# Side-chain swaps in a minibinder against yeast HUB1

The target was the ubiquitin-like modifier HUB1 from Saccharomyces cerevisiae.

Target sequence: MIEVVVNDRLGKKVRVKCLAEDSVGDFKKVLSLQIGTQPNKIVLQKGGSVLKDHISLEDYEVHDQTNLELYYL

Starting binder sequence: SPEEDERKKEEYKQLIAAIAKKMEPSDPSFQAAPRLYQAILGGIELEELERRLAEFIRRALERARARGDEEFARILERARGQV

All structures and binding effects described here were predicted by computation, not measured in a laboratory.

Trial 1. A note on swapping binder Ala17 to Phe, Lys21 to His and Ala33 to Leu: predicted affinity for the target fell sharply, and the starting design was kept. Lys21, on helix 1, had formed a salt bridge with target Asp22 and a backbone hydrogen bond to Lys29, while both alanines had only grazed target Leu33. The variant could not be placed reliably. Histidine is shorter than lysine and mostly uncharged, so it may have lost the salt bridge, though the added bulk at the other sites could also have contributed.

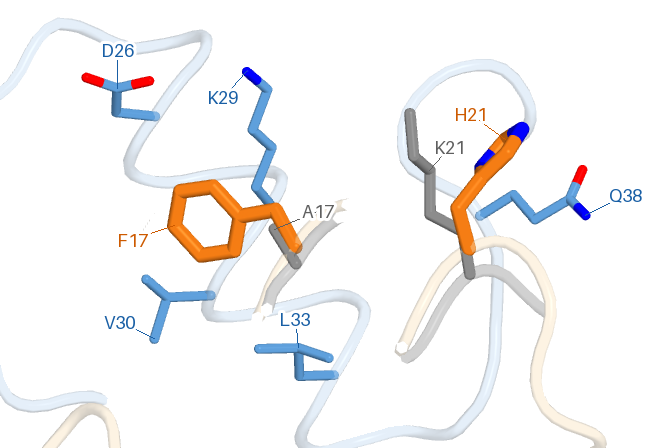
Lys21 to His and Ala17 to Phe, with the old binder laid onto the new pose, old side chains in gray, new ones in orange, and target Asp26, Lys29, Val30, Leu33 and Gln38 in blue. Here and below, any dashes link polar atoms that lie close in one sampled model; the text counts only contacts that most of the models share.

Trial 2. The thing to know about binder Phe30 to Val with Tyr37 to Asn is that it greatly weakened the predicted interaction, so neither swap was retained. Both rings lay on helix 2, Phe30 against target Lys29 and Pro39, and Tyr37 against target Leu33 and Gln34. No dependable binding mode remained, probably because the smaller side chains could not cover the same nonpolar surface.

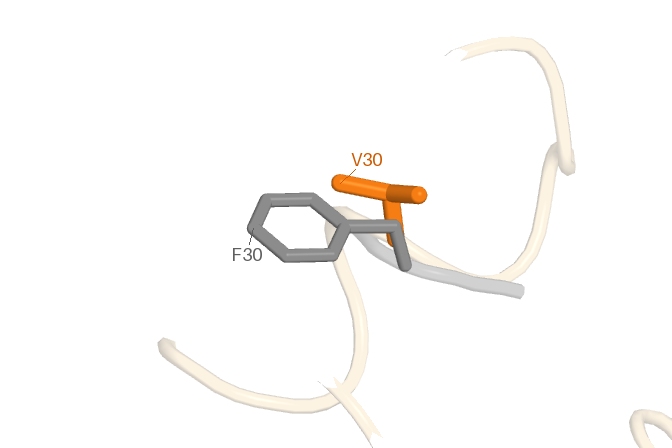
Phe30 to Val, with the old binder laid onto the new pose and no target residue near enough to draw.

Trial 3. Swapping binder Ala17 to Phe and Lys21 to Met was expected to leave the complex about as strong, and the starting design stayed. The binder sat differently, however. Phe17 rested on target Leu33 and Pro39, while Met21 lacked the salt bridge and only brushed target Leu33, Thr37 and Gln38. New nonpolar contact may have offset the lost charge pair.

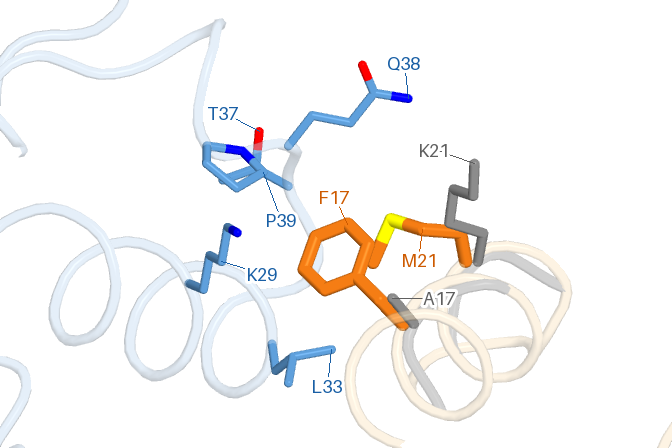
Lys21 to Met and Ala17 to Phe near target Lys29, Leu33, Thr37, Gln38 and Pro39, with the old binder overlaid on the new pose.

Trial 4. Relative to the best design so far, binder Ile16 to Trp with Pro25 to Tyr made the modelled interaction much weaker, and both were dropped. Ile16, on helix 1, had touched target Leu33, and Pro25, in the following loop, had lain against target Lys29 and Pro39. The variant's placement was uncertain. Tryptophan may have crowded the interface, or losing the rigid proline may have loosened the loop.

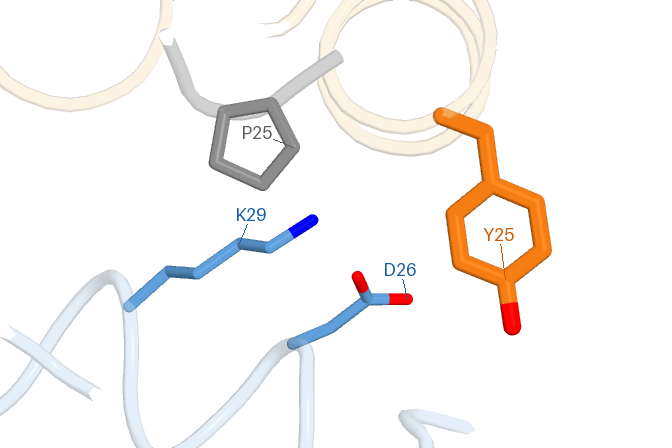
Pro25 to Tyr near target Asp26 and Lys29, with the old binder overlaid on the new pose.

Trial 5. Following binder Glu10 to Gln, Ala20 to Gln and Lys21 to Arg, the complex was predicted to be far less stable, and the starting design remained. Of these helix 1 residues, Glu10 had made no lasting contact, Ala20 had sat against target Leu33, and Lys21 had paired with target Asp22. No reliable pose emerged. A long, polar glutamine may have fitted poorly where a methyl group had met leucine, but that swap was not tested alone.

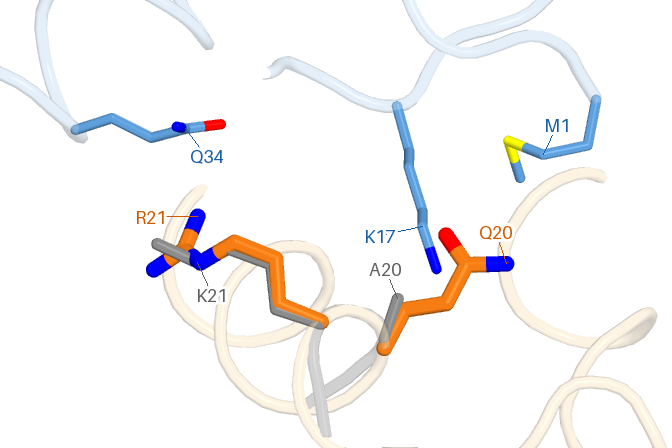
Lys21 to Arg and Ala20 to Gln with target Met1, Lys17 and Gln34, the old binder laid onto the new pose.

Trial 6. A note on binder Ala17 to Val with Tyr37 to Phe: predicted affinity improved, and this became the best design so far. Val17 pressed against target Leu33, which alanine had scarcely reached. Phe37 kept the tyrosine's contacts with target Leu33 and Gln34, suggesting that these did not need the hydroxyl. Both swaps made the leucine's surroundings more hydrophobic, a plausible benefit that could not be assigned to either alone.

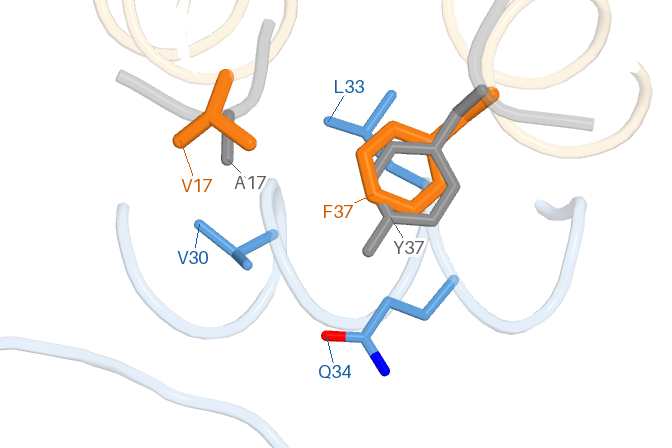
Tyr37 to Phe and Ala17 to Val beside target Val30, Leu33 and Gln34.

Trial 7. The thing to know about binder Lys21 to Arg with Glu24 to Gly is that it severely weakened the computed interaction, leaving the trial 6 design in place. Lys21 had bridged to target Asp22, whereas Glu24, in the loop, had no persistent partner on the target. The variant had no trustworthy pose, so contacts did not explain the loss. Arginine preserves the positive charge, and one possibility is that glycine made the loop too flexible.

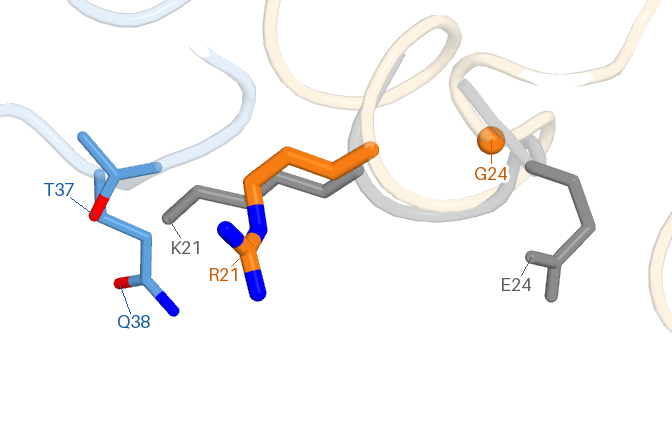
Lys21 to Arg and Glu24 to Gly with target Thr37 and Gln38, the old binder laid onto the new pose.

Trial 8. Swapping binder Phe37 to Ile and Gln38 to Thr was expected to weaken the complex greatly, and neither was kept. Phe37 had covered target Leu33 and Gln34, while its helix 2 neighbour Gln38 had hydrogen-bonded to their backbone and touched target Gly36. The new binding mode was uncertain. Isoleucine and threonine branch close to the backbone and probably lacked the reach for these contacts.

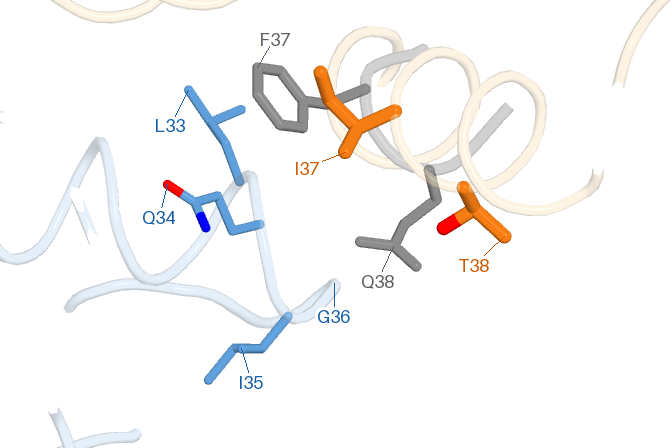
Gln38 to Thr and Phe37 to Ile beside target Leu33, Gln34, Ile35 and Gly36.

Trial 9. Relative to the best design so far, binder Lys21 to Arg, Gln31 to Met and Gln38 to Arg made the predicted interaction much stronger, and all three were carried forward. Arg21 kept the salt bridge to target Asp22 and the backbone bond to Lys29, and leaned on target Val30 instead of Asp26. Met31, on helix 2, added target Thr37 to an existing contact with target Gln38. Arg38 kept the hydrogen bond to the backbone of target Gln34, lost that to Leu33, and touched Ile35 in place of Gly36. Elsewhere, binder Pro25 and Asp27 gained backbone hydrogen bonds to target Gln38, and binder Phe30 reached target Ser32, although Pro25 left target Lys29. The additional bonds and packing may explain the gain, but no single swap could be credited.

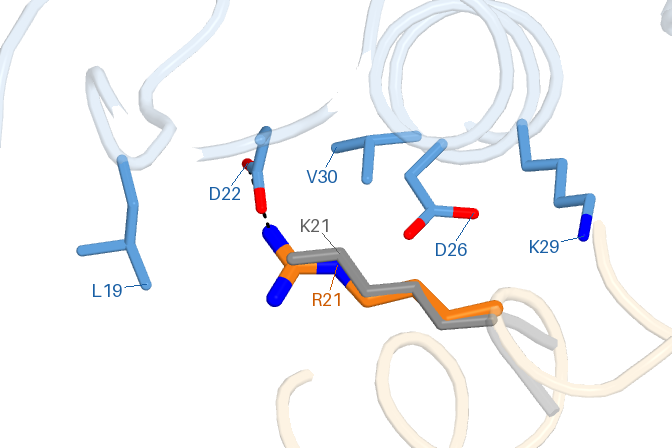
Lys21 to Arg among target Leu19, Asp22, Asp26, Lys29 and Val30.

Trial 10. Following binder Met31 to Gln, Pro34 to Met and Arg38 to Gln, the modelled complex was more stable, and this became the best design so far. Pro34, on helix 2, had touched only target Leu33 and Gly36, whereas Met34 also spread over Ser32, Thr37 and Gln38. The other swaps were reversions: binder Gln38 again bonded to the backbone of both target Leu33 and Gln34, and binder Gln31 only skimmed target Gln38. Binder Val17, Pro25 and Leu41 picked up target Val30, Lys29 and Gln34 respectively, while the two backbone bonds to target Gln38 and the packing of binder Ile16 were lost. The long, flexible methionine plausibly helped by following the end of the target helix, though the reversions may have mattered too.

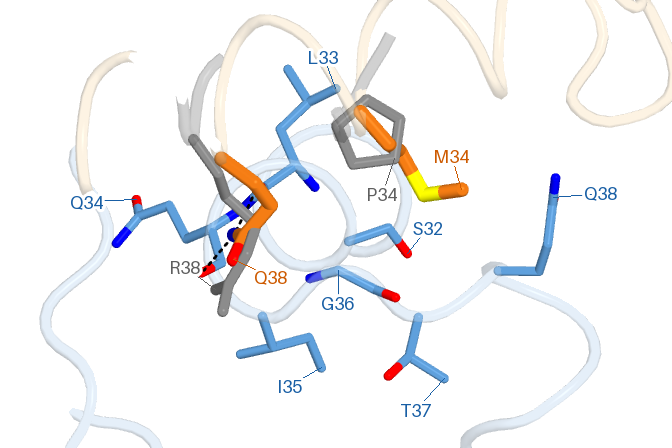
Pro34 to Met and Arg38 to Gln along target Ser32 through Gln38.

Trial 11. A note on binder Met34 to Arg, Gln38 to Arg and Ile57 to Leu: computed affinity dropped steeply, and the trial 10 design stood. Met34 and Gln38 had both engaged the target around Leu33 and Gly36, while Ile57, on helix 3, had no regular contact. The variant could not be positioned with confidence. Since Arg38 had been accommodated in trial 9, a charge at the closely packed position 34 seemed the likelier cause.

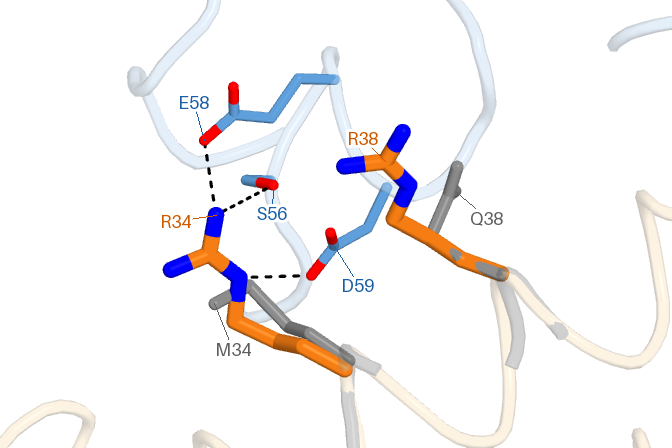
Met34 to Arg and Gln38 to Arg with target Ser56, Glu58 and Asp59, the old binder laid onto the new pose.

Trial 12. The thing to know about binder Ile16 to Met with Gln38 to Phe is that it left the predicted interaction far weaker, and both swaps were discarded. Ile16 had by then only grazed target Leu33, but Gln38 had bonded to the backbone of target Leu33 and Gln34. No convincing pose was found. A phenylalanine side chain cannot make those hydrogen bonds, which may account for much of the loss.

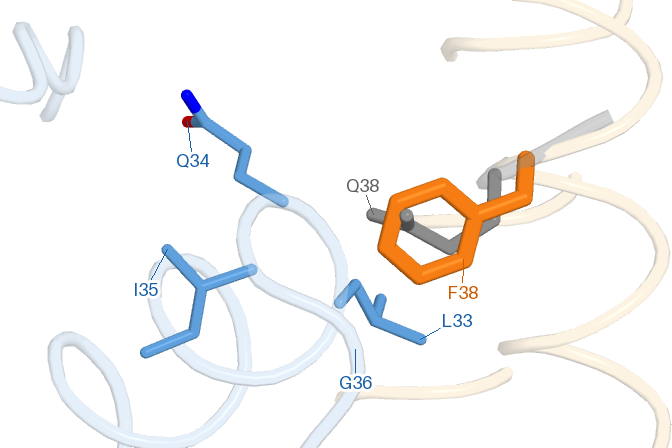
Gln38 to Phe beside target Leu33, Gln34, Ile35 and Gly36.

Trial 13. Swapping binder Met34 to Lys and Phe37 to Tyr was expected to weaken the complex greatly, so the best design so far was unchanged. Lys34 still lay against target Leu33, Gly36 and Thr37 and added a hydrogen bond to the Thr37 backbone, but no longer covered target Ser32 or Gln38. Tyr37 matched the phenylalanine's contacts. Binder Phe30 gained packing against target Leu33, while binder Val17 and Ala20 lost theirs and Arg21 came away from target Val30. One new hydrogen bond apparently did not repay the lost packing and the added polarity near the leucine.

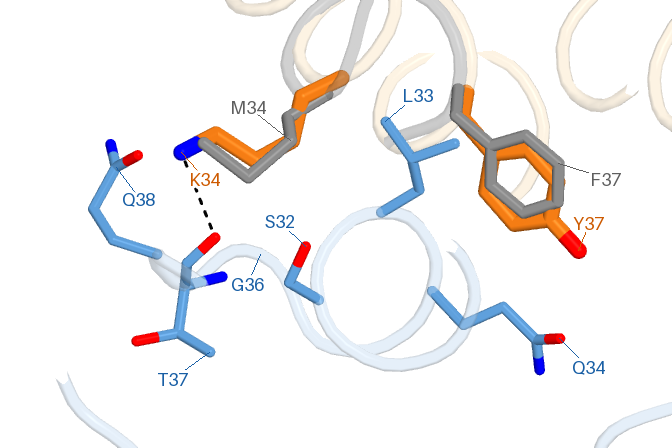
Met34 to Lys and Phe37 to Tyr beside target Ser32, Leu33, Gln34, Gly36, Thr37 and Gln38.

Trial 14. Relative to the best design so far, binder Arg21 to Lys, Leu41 to Glu and Gln82 to Met made the modelled interaction weaker, and none was adopted. Lys21 kept the same partners as arginine, and position 82, on helix 4, had no sustained contact either way. On helix 2, Glu41 gave up the leucine's packing against target Gln34. That loss offered the simplest explanation, though a contribution from the other swaps was not excluded.

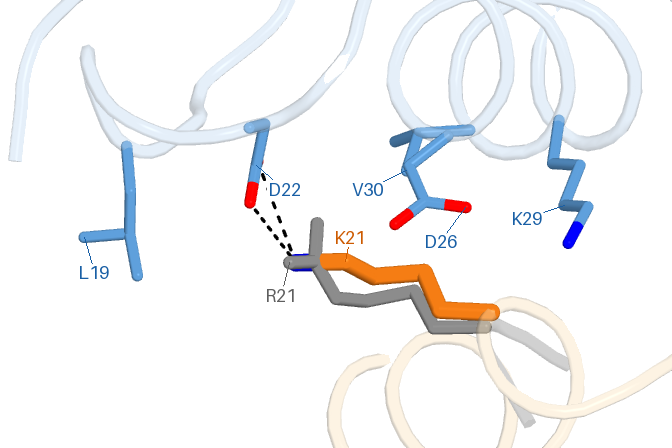
Arg21 to Lys among target Leu19, Asp22, Asp26, Lys29 and Val30.

The best design overall came from trial 10 and was predicted to bind far better than the start, with a confidently modelled interface. It carried Ala17 to Val, Lys21 to Arg, Pro34 to Met and Tyr37 to Phe.

Final binder sequence: SPEEDERKKEEYKQLIVAIARKMEPSDPSFQAAMRLFQAILGGIELEELERRLAEFIRRALERARARGDEEFARILERARGQV

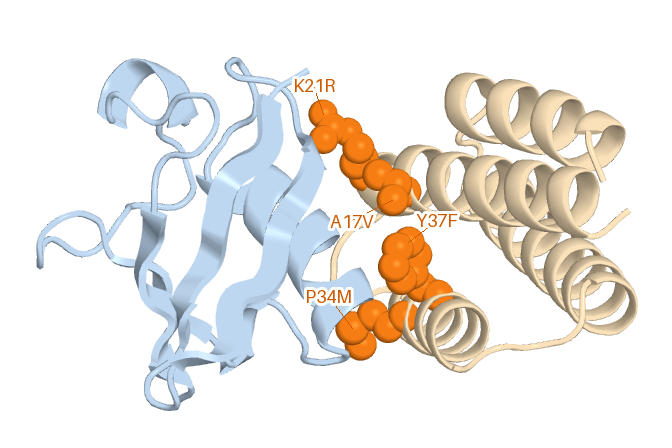
The final complex, with the target in pale blue, the binder in pale orange and the side chains that differ from the start as orange spheres.

Against HUB1, the predictions favored a hydrophobic cluster around target Leu33, built from a compact Val17, a small Ala20, a flexible Met34 and an aromatic Phe37 on the binder. Binder Pro25 and Phe30 extended the packing to target Lys29 and Pro39, and binder Leu41 to target Gln34. The favored polar anchors were a positive side chain at binder position 21 facing target Asp22, backbone bonds from binder positions 21 and 23 to target Lys29, and a long hydrogen-bond donor, Gln or Arg, at binder position 38.

Because the swaps always came in groups, the things to avoid are inferences. On the binder, they were a positive charge at position 34, smaller nonaromatic side chains at 30 and 37, a short or nonpolar one at 38, polar replacements at 20 and 41, and loop changes that could add flexibility at 24 and 25.